Side-chain replacements in a minibinder against ribosome-binding factor A

A loop leucine, followed directly by a serine and two acidic residues, was the most distinctive residue of the site on ribosome-binding factor A, placing a hydrophobic side chain beside concentrated negative charge. All structures and binding effects described here were computed rather than measured, and may be mistaken.

Target sequence: MGRNYRQGRLGEEIKKCISGYLLNGIKDPRLSARIITISAVEVSSDGSYATVYFTPLTLSDEDSREVAKEVLTAFNSAKGLFRTKISHDIKLRHAPELNFKLDSSMEYGRHIDEIIDGFNKPEGNKND

Starting 70-residue binder: SMSMDEFVALLIENVAAFLKAAKKRQGSKKFSKRMKRLVLRIVRDEIKAYGGTDERQIRDAQEEVYAYMQ

Predicted structure:
């Protein structure tokens, strides 16, 4: 069951695994004390390499570039922990090498999705 | 591995803790409408990233988180 993963499915499984681990298990406060969304995981054609795109939630009084730099440093220092978690959860003998990248399409890409989602069914607003 | 229910519960706790810390930093200033929308979008995106497809569950999680932003 763990062998013969398709690359698209492996990317989805890694995204799920990392998303869960960020909420429960990772100890580095640069990662655990923040909400960090994994927006995409792209696995190389031979499965040996995965690029993990992330977006940290930043407050209006924070420097978003400094937050992203701190988070990226933390991801890079924890690569071994993430690879171990991925191997364990997905039952891979060799988890891919990880490359963490800030998702440059942060808020505006998500804003477009909200407009589409809210077109027929506004959320959080009672029209009474 | 966590169930979807466990993931959602932890997500709400983590977002709530983040919002509480943010209020402390801002001196209890209200969150802007834009920040509230961003947080609710993040809740949806996190549940979907973990494989969630239940729109009722997503909305219930969003409502619970919204209460922390009032």
């Amino acid at each position: 069951m763990g062998r013969n993963y398709r690359q698209g499915r492996l990317g989805e499984e890694i995204k799920k695994c990392i998303s869960g681990y960020l909420l429960n298990g990772i100890k580095d406060p640069r990662l655990s004390a923040r909400i960090i969304t994994i927006s995409a995981v792209e696995v190389s054609s031979d499965g040996s390499y995965a690029t993990v795109y992330f977006t940290p939630l930043t407050l209006s009084d924070e420097d978003s570039r400094e937050v992203a730099k701190e988070v990226l440093t933390a991801f890079n220092s924890a690569k071994g922990l993430f690879r171990t978690k991925i191997s364990h959860d997905i039952k891979l003998r060799h988890a891919p090498e990880l490359n963490f990248k800030l998702d440059s399409s942060m808020e505006y890409g998500r804003h477009i999705d909200e407009i589409i989602d809210g077109f027929n069914k506004p959320e959080g607003n009672k029209n009474d | 591995s966590m169930s979807m229910d466990e993931f959602v519960a932890l997500l709400i706790e983590n977002v709530a803790a983040f919002l509480k810390a943010a209020k402390k930093r801002q001196g209890s200033k209200k969150f802007s409408k834009r920040m509230k929308r961003l947080v609710l979008r993040i809740v949806r995106d996190e549940i979907k990233a973990y494989g969630g497809t239940d729109e009722r569950q997503i909305r219930d999680a969003q409502e619970e988180v919204y209460a922390y932003m009032q």

Initially, the binder's first helix ran from target Gly20, Leu23 and Asn24, past Ile35, to the loop bearing that leucine, Leu59. Its second helix reached target residues including Leu57, Thr37 and Lys16. Each candidate was made from, and compared with, the best design so far, termed the template.

(1) With Arg25→Ala and Tyr50→Phe, recognition of the target was predicted to deteriorate. In the first helix, alanine gave up the arginine's salt bridges to target Asp61 and Glu62, while in the second, phenylalanine still lay against target Lys16 and Gly20. Because a charge and a hydroxyl were removed together, the decline could not be assigned to either.

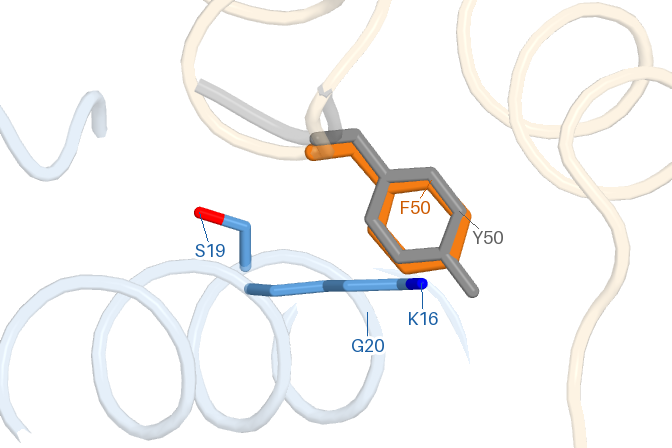
Tyr50→Phe, with the old side chain in gray, the new in orange, and target Lys16, Ser19 and Gly20 in blue. Throughout, dashed lines are the polar contacts of just the one model drawn; the text goes by what most predictions agree on, which may be fewer bonds.

(2) Where Arg25→Met and Arg41→Tyr were made, predicted affinity fell sharply. Methionine exchanged the loop salt bridges for contact with target Leu59. In the second helix, tyrosine lost the arginine's hydrogen bond to the backbone of target Glu107. The binder shifted, and new contacts with target Ile112, Asp113 and Ile116 apparently did not compensate.

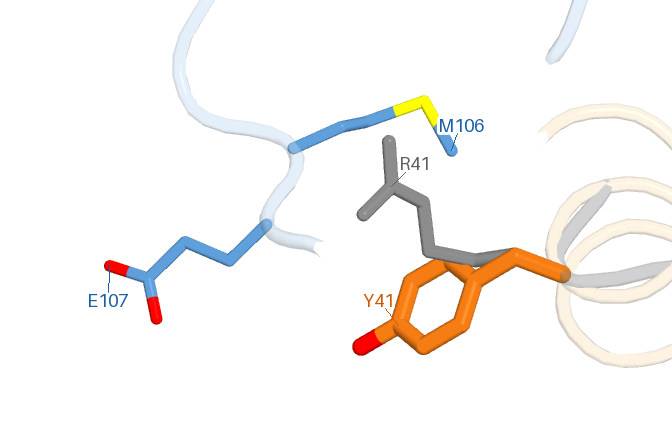
Arg41→Tyr near target Met106 and Glu107, with the old binder superposed on the new pose.

(3) The interface for Gln26→Arg was predicted to surpass the template's, and the replacement was retained. This first-helix glutamine had grazed target Leu59, and arginine only brushed Asp61. As the pose moved, binder Asn14 gained a hydrogen bond to the backbone of target Leu23, while some packing on target Lys15 and Gly20 lapsed. That bond, or attraction toward the acidic loop, may have helped.

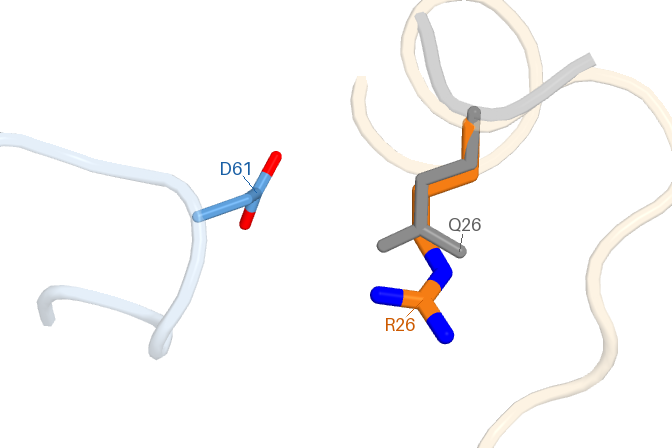
Gln26→Arg near target Asp61, with the old binder superposed on the new pose.

(4) Given Leu11→Pro, recognition was expected to deteriorate severely. Leucine had rested against target Leu23, whereas the variant could not be placed reliably. Proline lacks the amide hydrogen needed for helical bonding, so it probably disturbed the first helix itself.

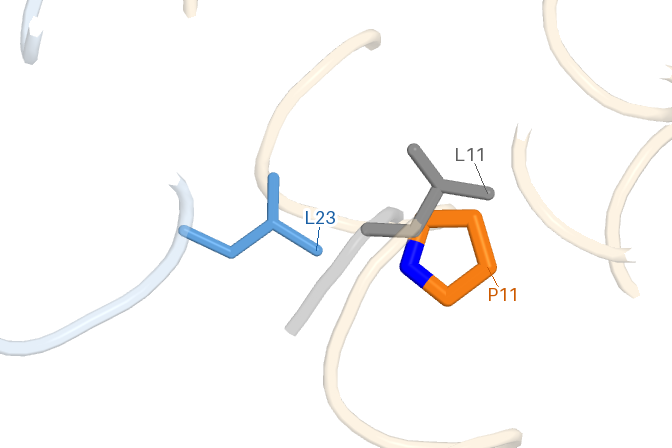
Leu11→Pro beside target Leu23, with the variant superposed on the earlier pose.

(5) Where Phe7→Asp was made, modelled affinity dropped steeply. The first-helix ring had covered target Ser19, Gly20 and Leu23, and no dependable binding arrangement emerged without it. A short carboxylate, costly to remove from water, was presumably a poor match for this largely nonpolar patch.

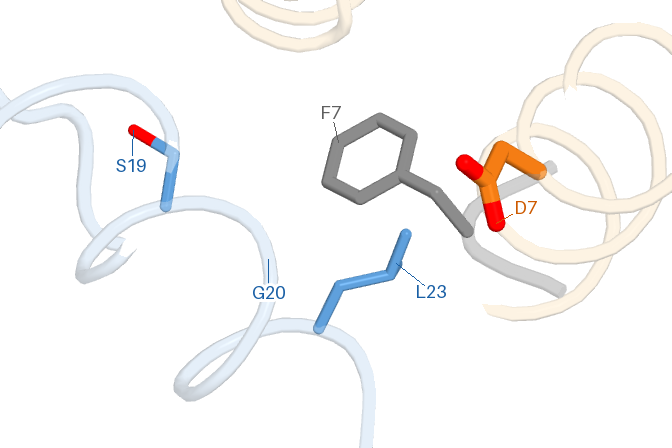
Phe7→Asp with target Ser19, Gly20 and Leu23.

(6) For Arg34→Leu with Tyr50→His, both in the second helix, the computed interface was poorer than the template's. Leucine lost the arginine's contact with target Asn125, while histidine remained against target Lys16. The pose shifted, separating binder Phe7 from target Ser19 and Gly20 and breaking the hydrogen bond from binder Glu46 to target Thr37. Either replacement could have been responsible.

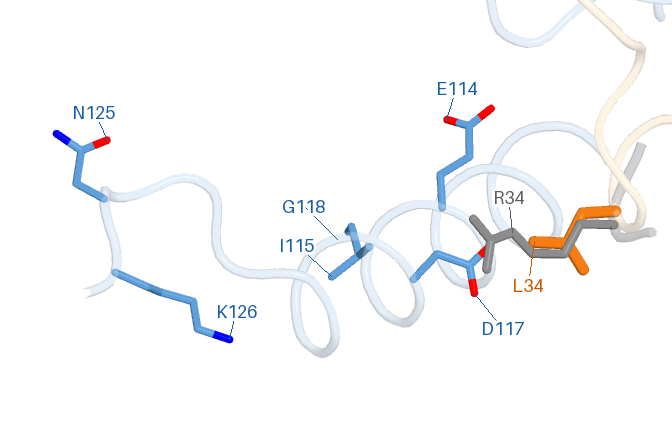
Arg34→Leu near target Glu114, Ile115, Asn125 and Lys126.

(7) With Phe7→Val and Arg37→Ala, recognition was predicted to worsen greatly. Valine scarcely reached target Leu23. Second-helix position 37, previously without a stable partner, met target Ile112, Ile115 and Ile116, but packing on target Thr37 and Lys16 disappeared. Loss of the ring was a plausible cause, consistent with the aspartate variant, although this pair did not isolate it.

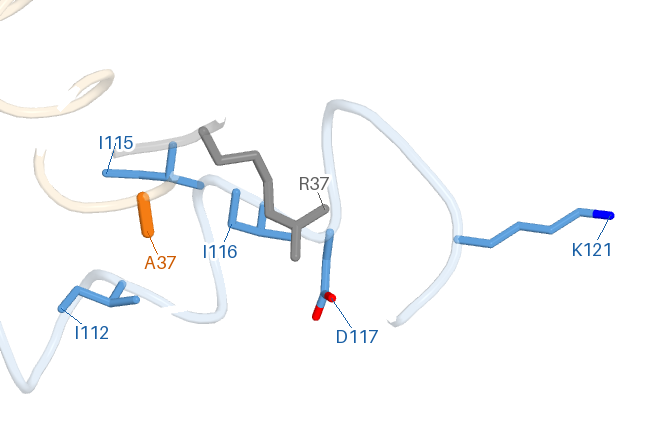
Arg37→Ala near target Ile112, Ile115 and Ile116.

(8) Where Leu10→Tyr and Met35→Glu were made, predicted affinity climbed, and both entered the template. In the first helix, tyrosine kept the packing on target Leu23 and Asn24 and added a hydrogen bond to the latter. In the second, glutamate stayed against target Leu59 and hydrogen-bonded to the side chain and backbone of Ser60, despite the like charge of nearby Asp61. Binder Arg26 and Phe31 also engaged this loop. The added polar bonds may have outweighed the repulsion, although neither replacement was tested alone.

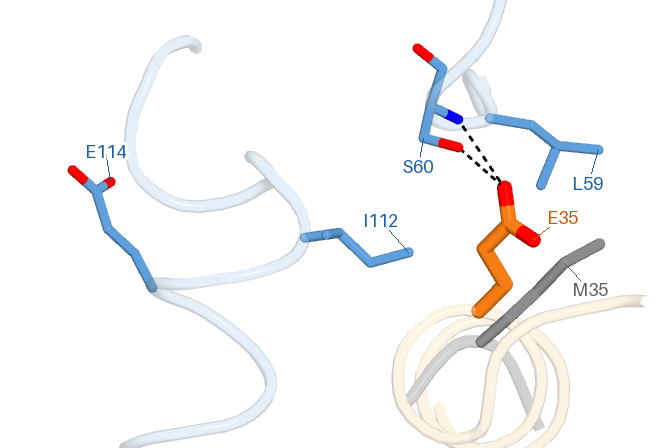
Met35→Glu with target Leu59, Ser60, Ile112 and Glu114.

(9) The modelled interface for Arg34→Thr was about equal to that of the template, which was kept. Arginine had only skimmed target Ile112 and threonine found no lasting partner, suggesting that this side chain contributed little here.

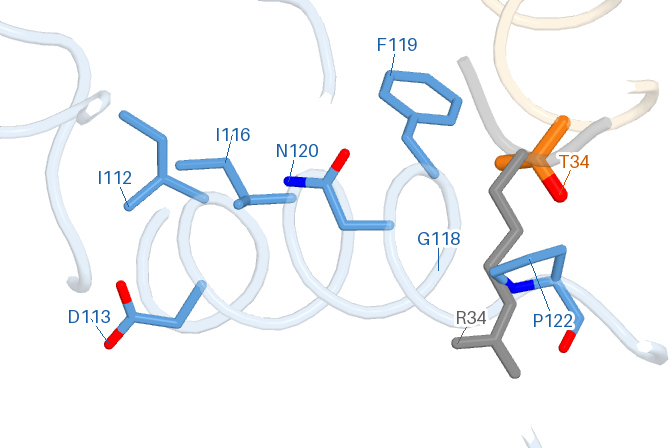
Arg34→Thr near target Ile112, Asp113 and Ile116.

(10) Given Ala22→Arg and Gln62→Phe, recognition was expected to deteriorate greatly. Where alanine had grazed target Leu59, the first-helix arginine pressed against it and paired with target Glu62, but also approached the positive target Arg34. Binder Arg25 lost its bridge to target Asp61. Third-helix position 62, previously unengaged, met target Ile112, Ile115 and Phe119. Crowding and repulsion at the loop offered one explanation, without excluding the phenylalanine.

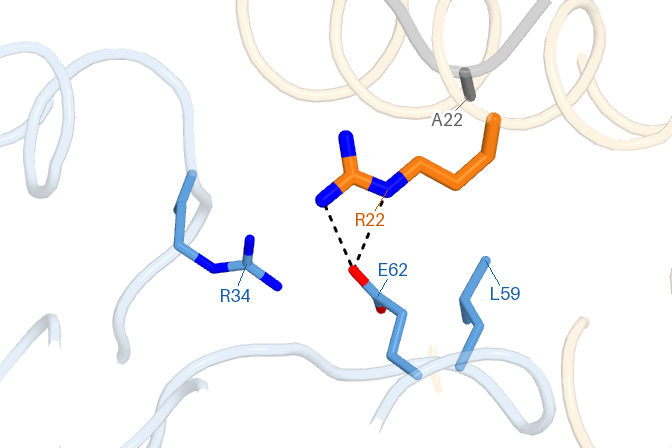
Ala22→Arg with target Arg34, Leu59 and Glu62.

(11) Where Ser1→Asn and Arg41→Leu were made, computed affinity was essentially preserved, and neither was adopted. The binder's first residue remained at the fringe of target Asp89. Leucine lay against target Tyr108 and Ile112, where arginine had held no stable contact, but the added packing brought no evident benefit.

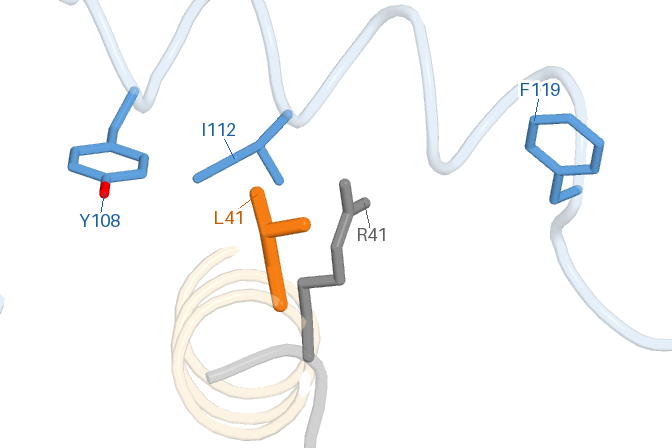
Arg41→Leu with target Tyr108, Ile112 and Phe119.

(12) The interface for Glu46→Phe was predicted to roughly match the template's, so glutamate stayed. The second-helix ring surrendered a hydrogen bond to target Thr37 but spread across target Ser19, Leu23, Ile35, Ile36 and Thr37. Broader packing may have balanced the polar loss.

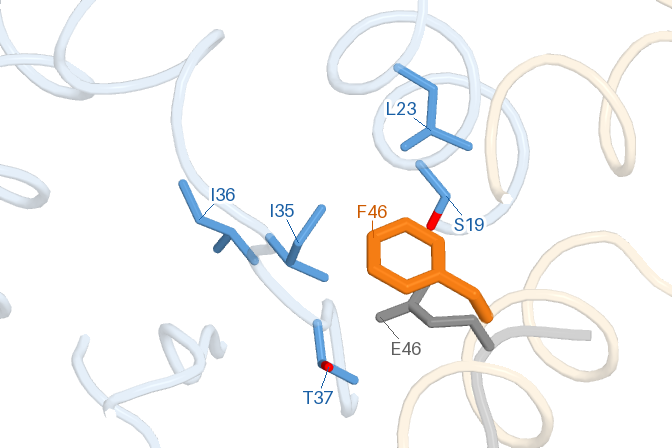
Glu46→Phe with target Ser19, Leu23, Ile35, Ile36 and Thr37.

(13) With Phe7→Asn and Leu11→Met, recognition was predicted to decline. Asparagine retained only target Leu23 among the ring's partners, and methionine made weaker contact with that residue than leucine had. In the shifted pose, binder Tyr50 reached target Ser19 and Leu23, but binder Tyr10 lost its hydrogen bond. The result again suggested a preference for a large nonpolar residue at binder position 7, though methionine may have contributed.

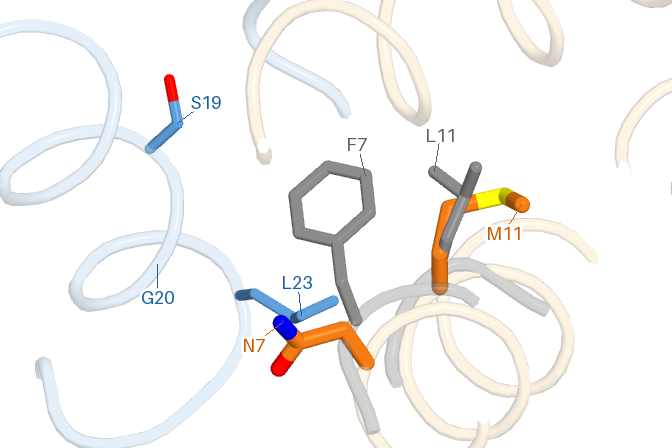
Phe7→Asn and Leu11→Met with target Ser19, Gly20 and Leu23.

(14) Where Tyr66→Asn was made, predicted affinity held about level, and the template stood. Neither side chain engaged the target consistently, which probably explained the tolerance of this third-helix position.

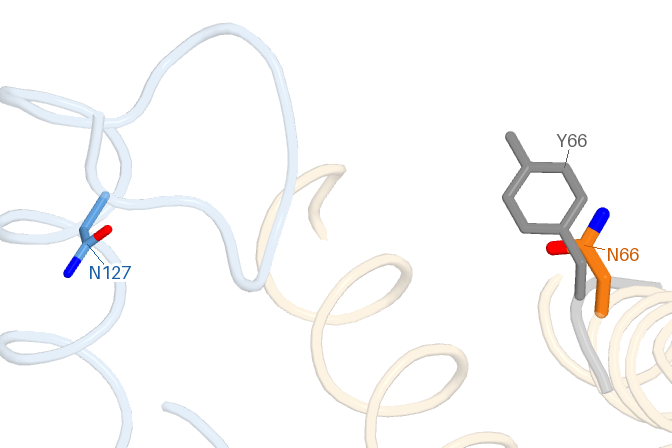
Tyr66→Asn with target Asn127.

(15) For Tyr10→Lys with Glu46→Asn, the computed interface was better than the template's, and both were carried forward. Lysine kept the packing on target Leu23 and Asn24 without tyrosine's hydrogen bond, while asparagine preserved the bond to target Thr37. Binder Met2, Ile42 and Tyr50 gained contacts with target Asn24, Ile35 and Gly20, respectively. Closer overall seating may have accounted for the gain, which could be credited only to the pair.

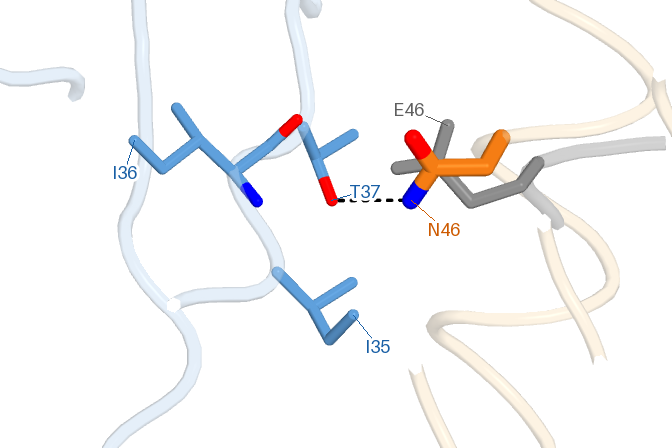
Glu46→Asn with target Ile35, Ile36 and Thr37.

(16) Given Arg25→Lys and Ile42→Thr, recognition was expected to continue largely unaltered, and neither was retained. Lysine did not sustain the salt bridges to target Asp61 and Glu62, while the second-helix threonine kept isoleucine's contacts with target Ile35 and Leu57. The bridges thus seemed dispensable here, perhaps because binder Arg26 and Glu35 now held the loop.

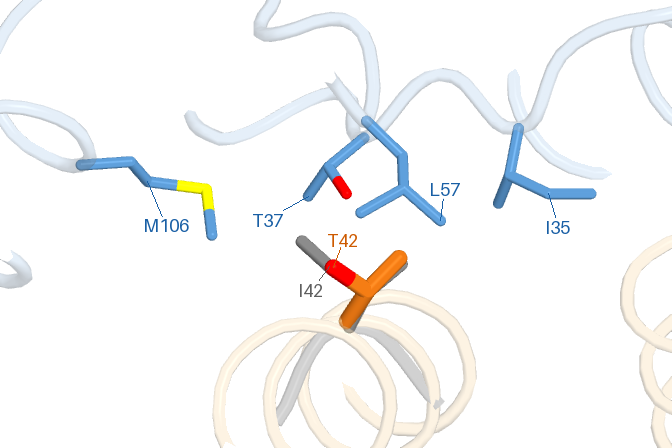
Ile42→Thr with target Ile35, Thr37, Leu57 and Met106.

(17) Where Lys10→Glu and Arg41→Glu were made, modelled affinity stayed about the same, leaving the template unchanged. Binder position 10 still lay against target Leu23 and Asn24, suggesting that packing mattered more there than charge. Binder position 41 lost only glancing contacts with target Tyr108 and Ile112.

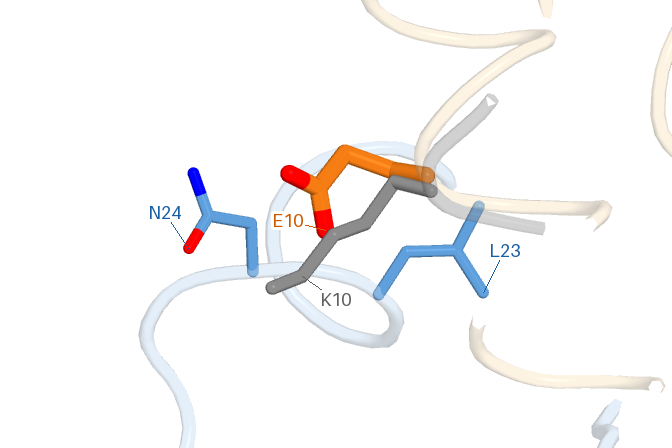
Lys10→Glu with target Leu23 and Asn24.

The best design was candidate 15, which differed from the start by Leu10→Lys, Gln26→Arg, Met35→Glu and Glu46→Asn. It was predicted to bind far better than the starting design, through a confidently modelled interface.

Final sequence: SMSMDEFVAKLIENVAAFLKAAKKRRGSKKFSKREKRLVLRIVRDNIKAYGGTDERQIRDAQEEVYAYMQ

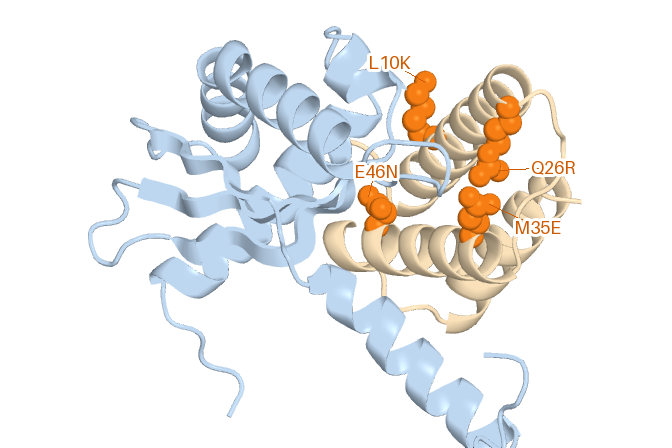
The final complex, with the target in pale blue, the binder in pale orange, and side chains differing from the start as orange spheres.

Overall, the predictions favored a binder with a hydrophobic face: Phe7 and Leu11 against target Leu23, and Val15, Phe18, Leu38 and Ile42 across target Ile35, Leu57 and Leu59. Every candidate lacking the ring at position 7 fared worse, whereas the roles of Val15, Phe18 and Leu38 were inferred from contacts alone. Around this face, the preferred binder offered Arg26 and a hydrogen-bonding Glu35 to the loop at target Ser60, and a neutral Asn46 to target Thr37, together with a long side chain of either charge at its own position 10.

The predictions argued against proline within the first helix, small or polar residues at binder position 7 and, less certainly, a bulky cation at position 22. Additional packing around target Ile112 was not sufficient to improve predicted binding.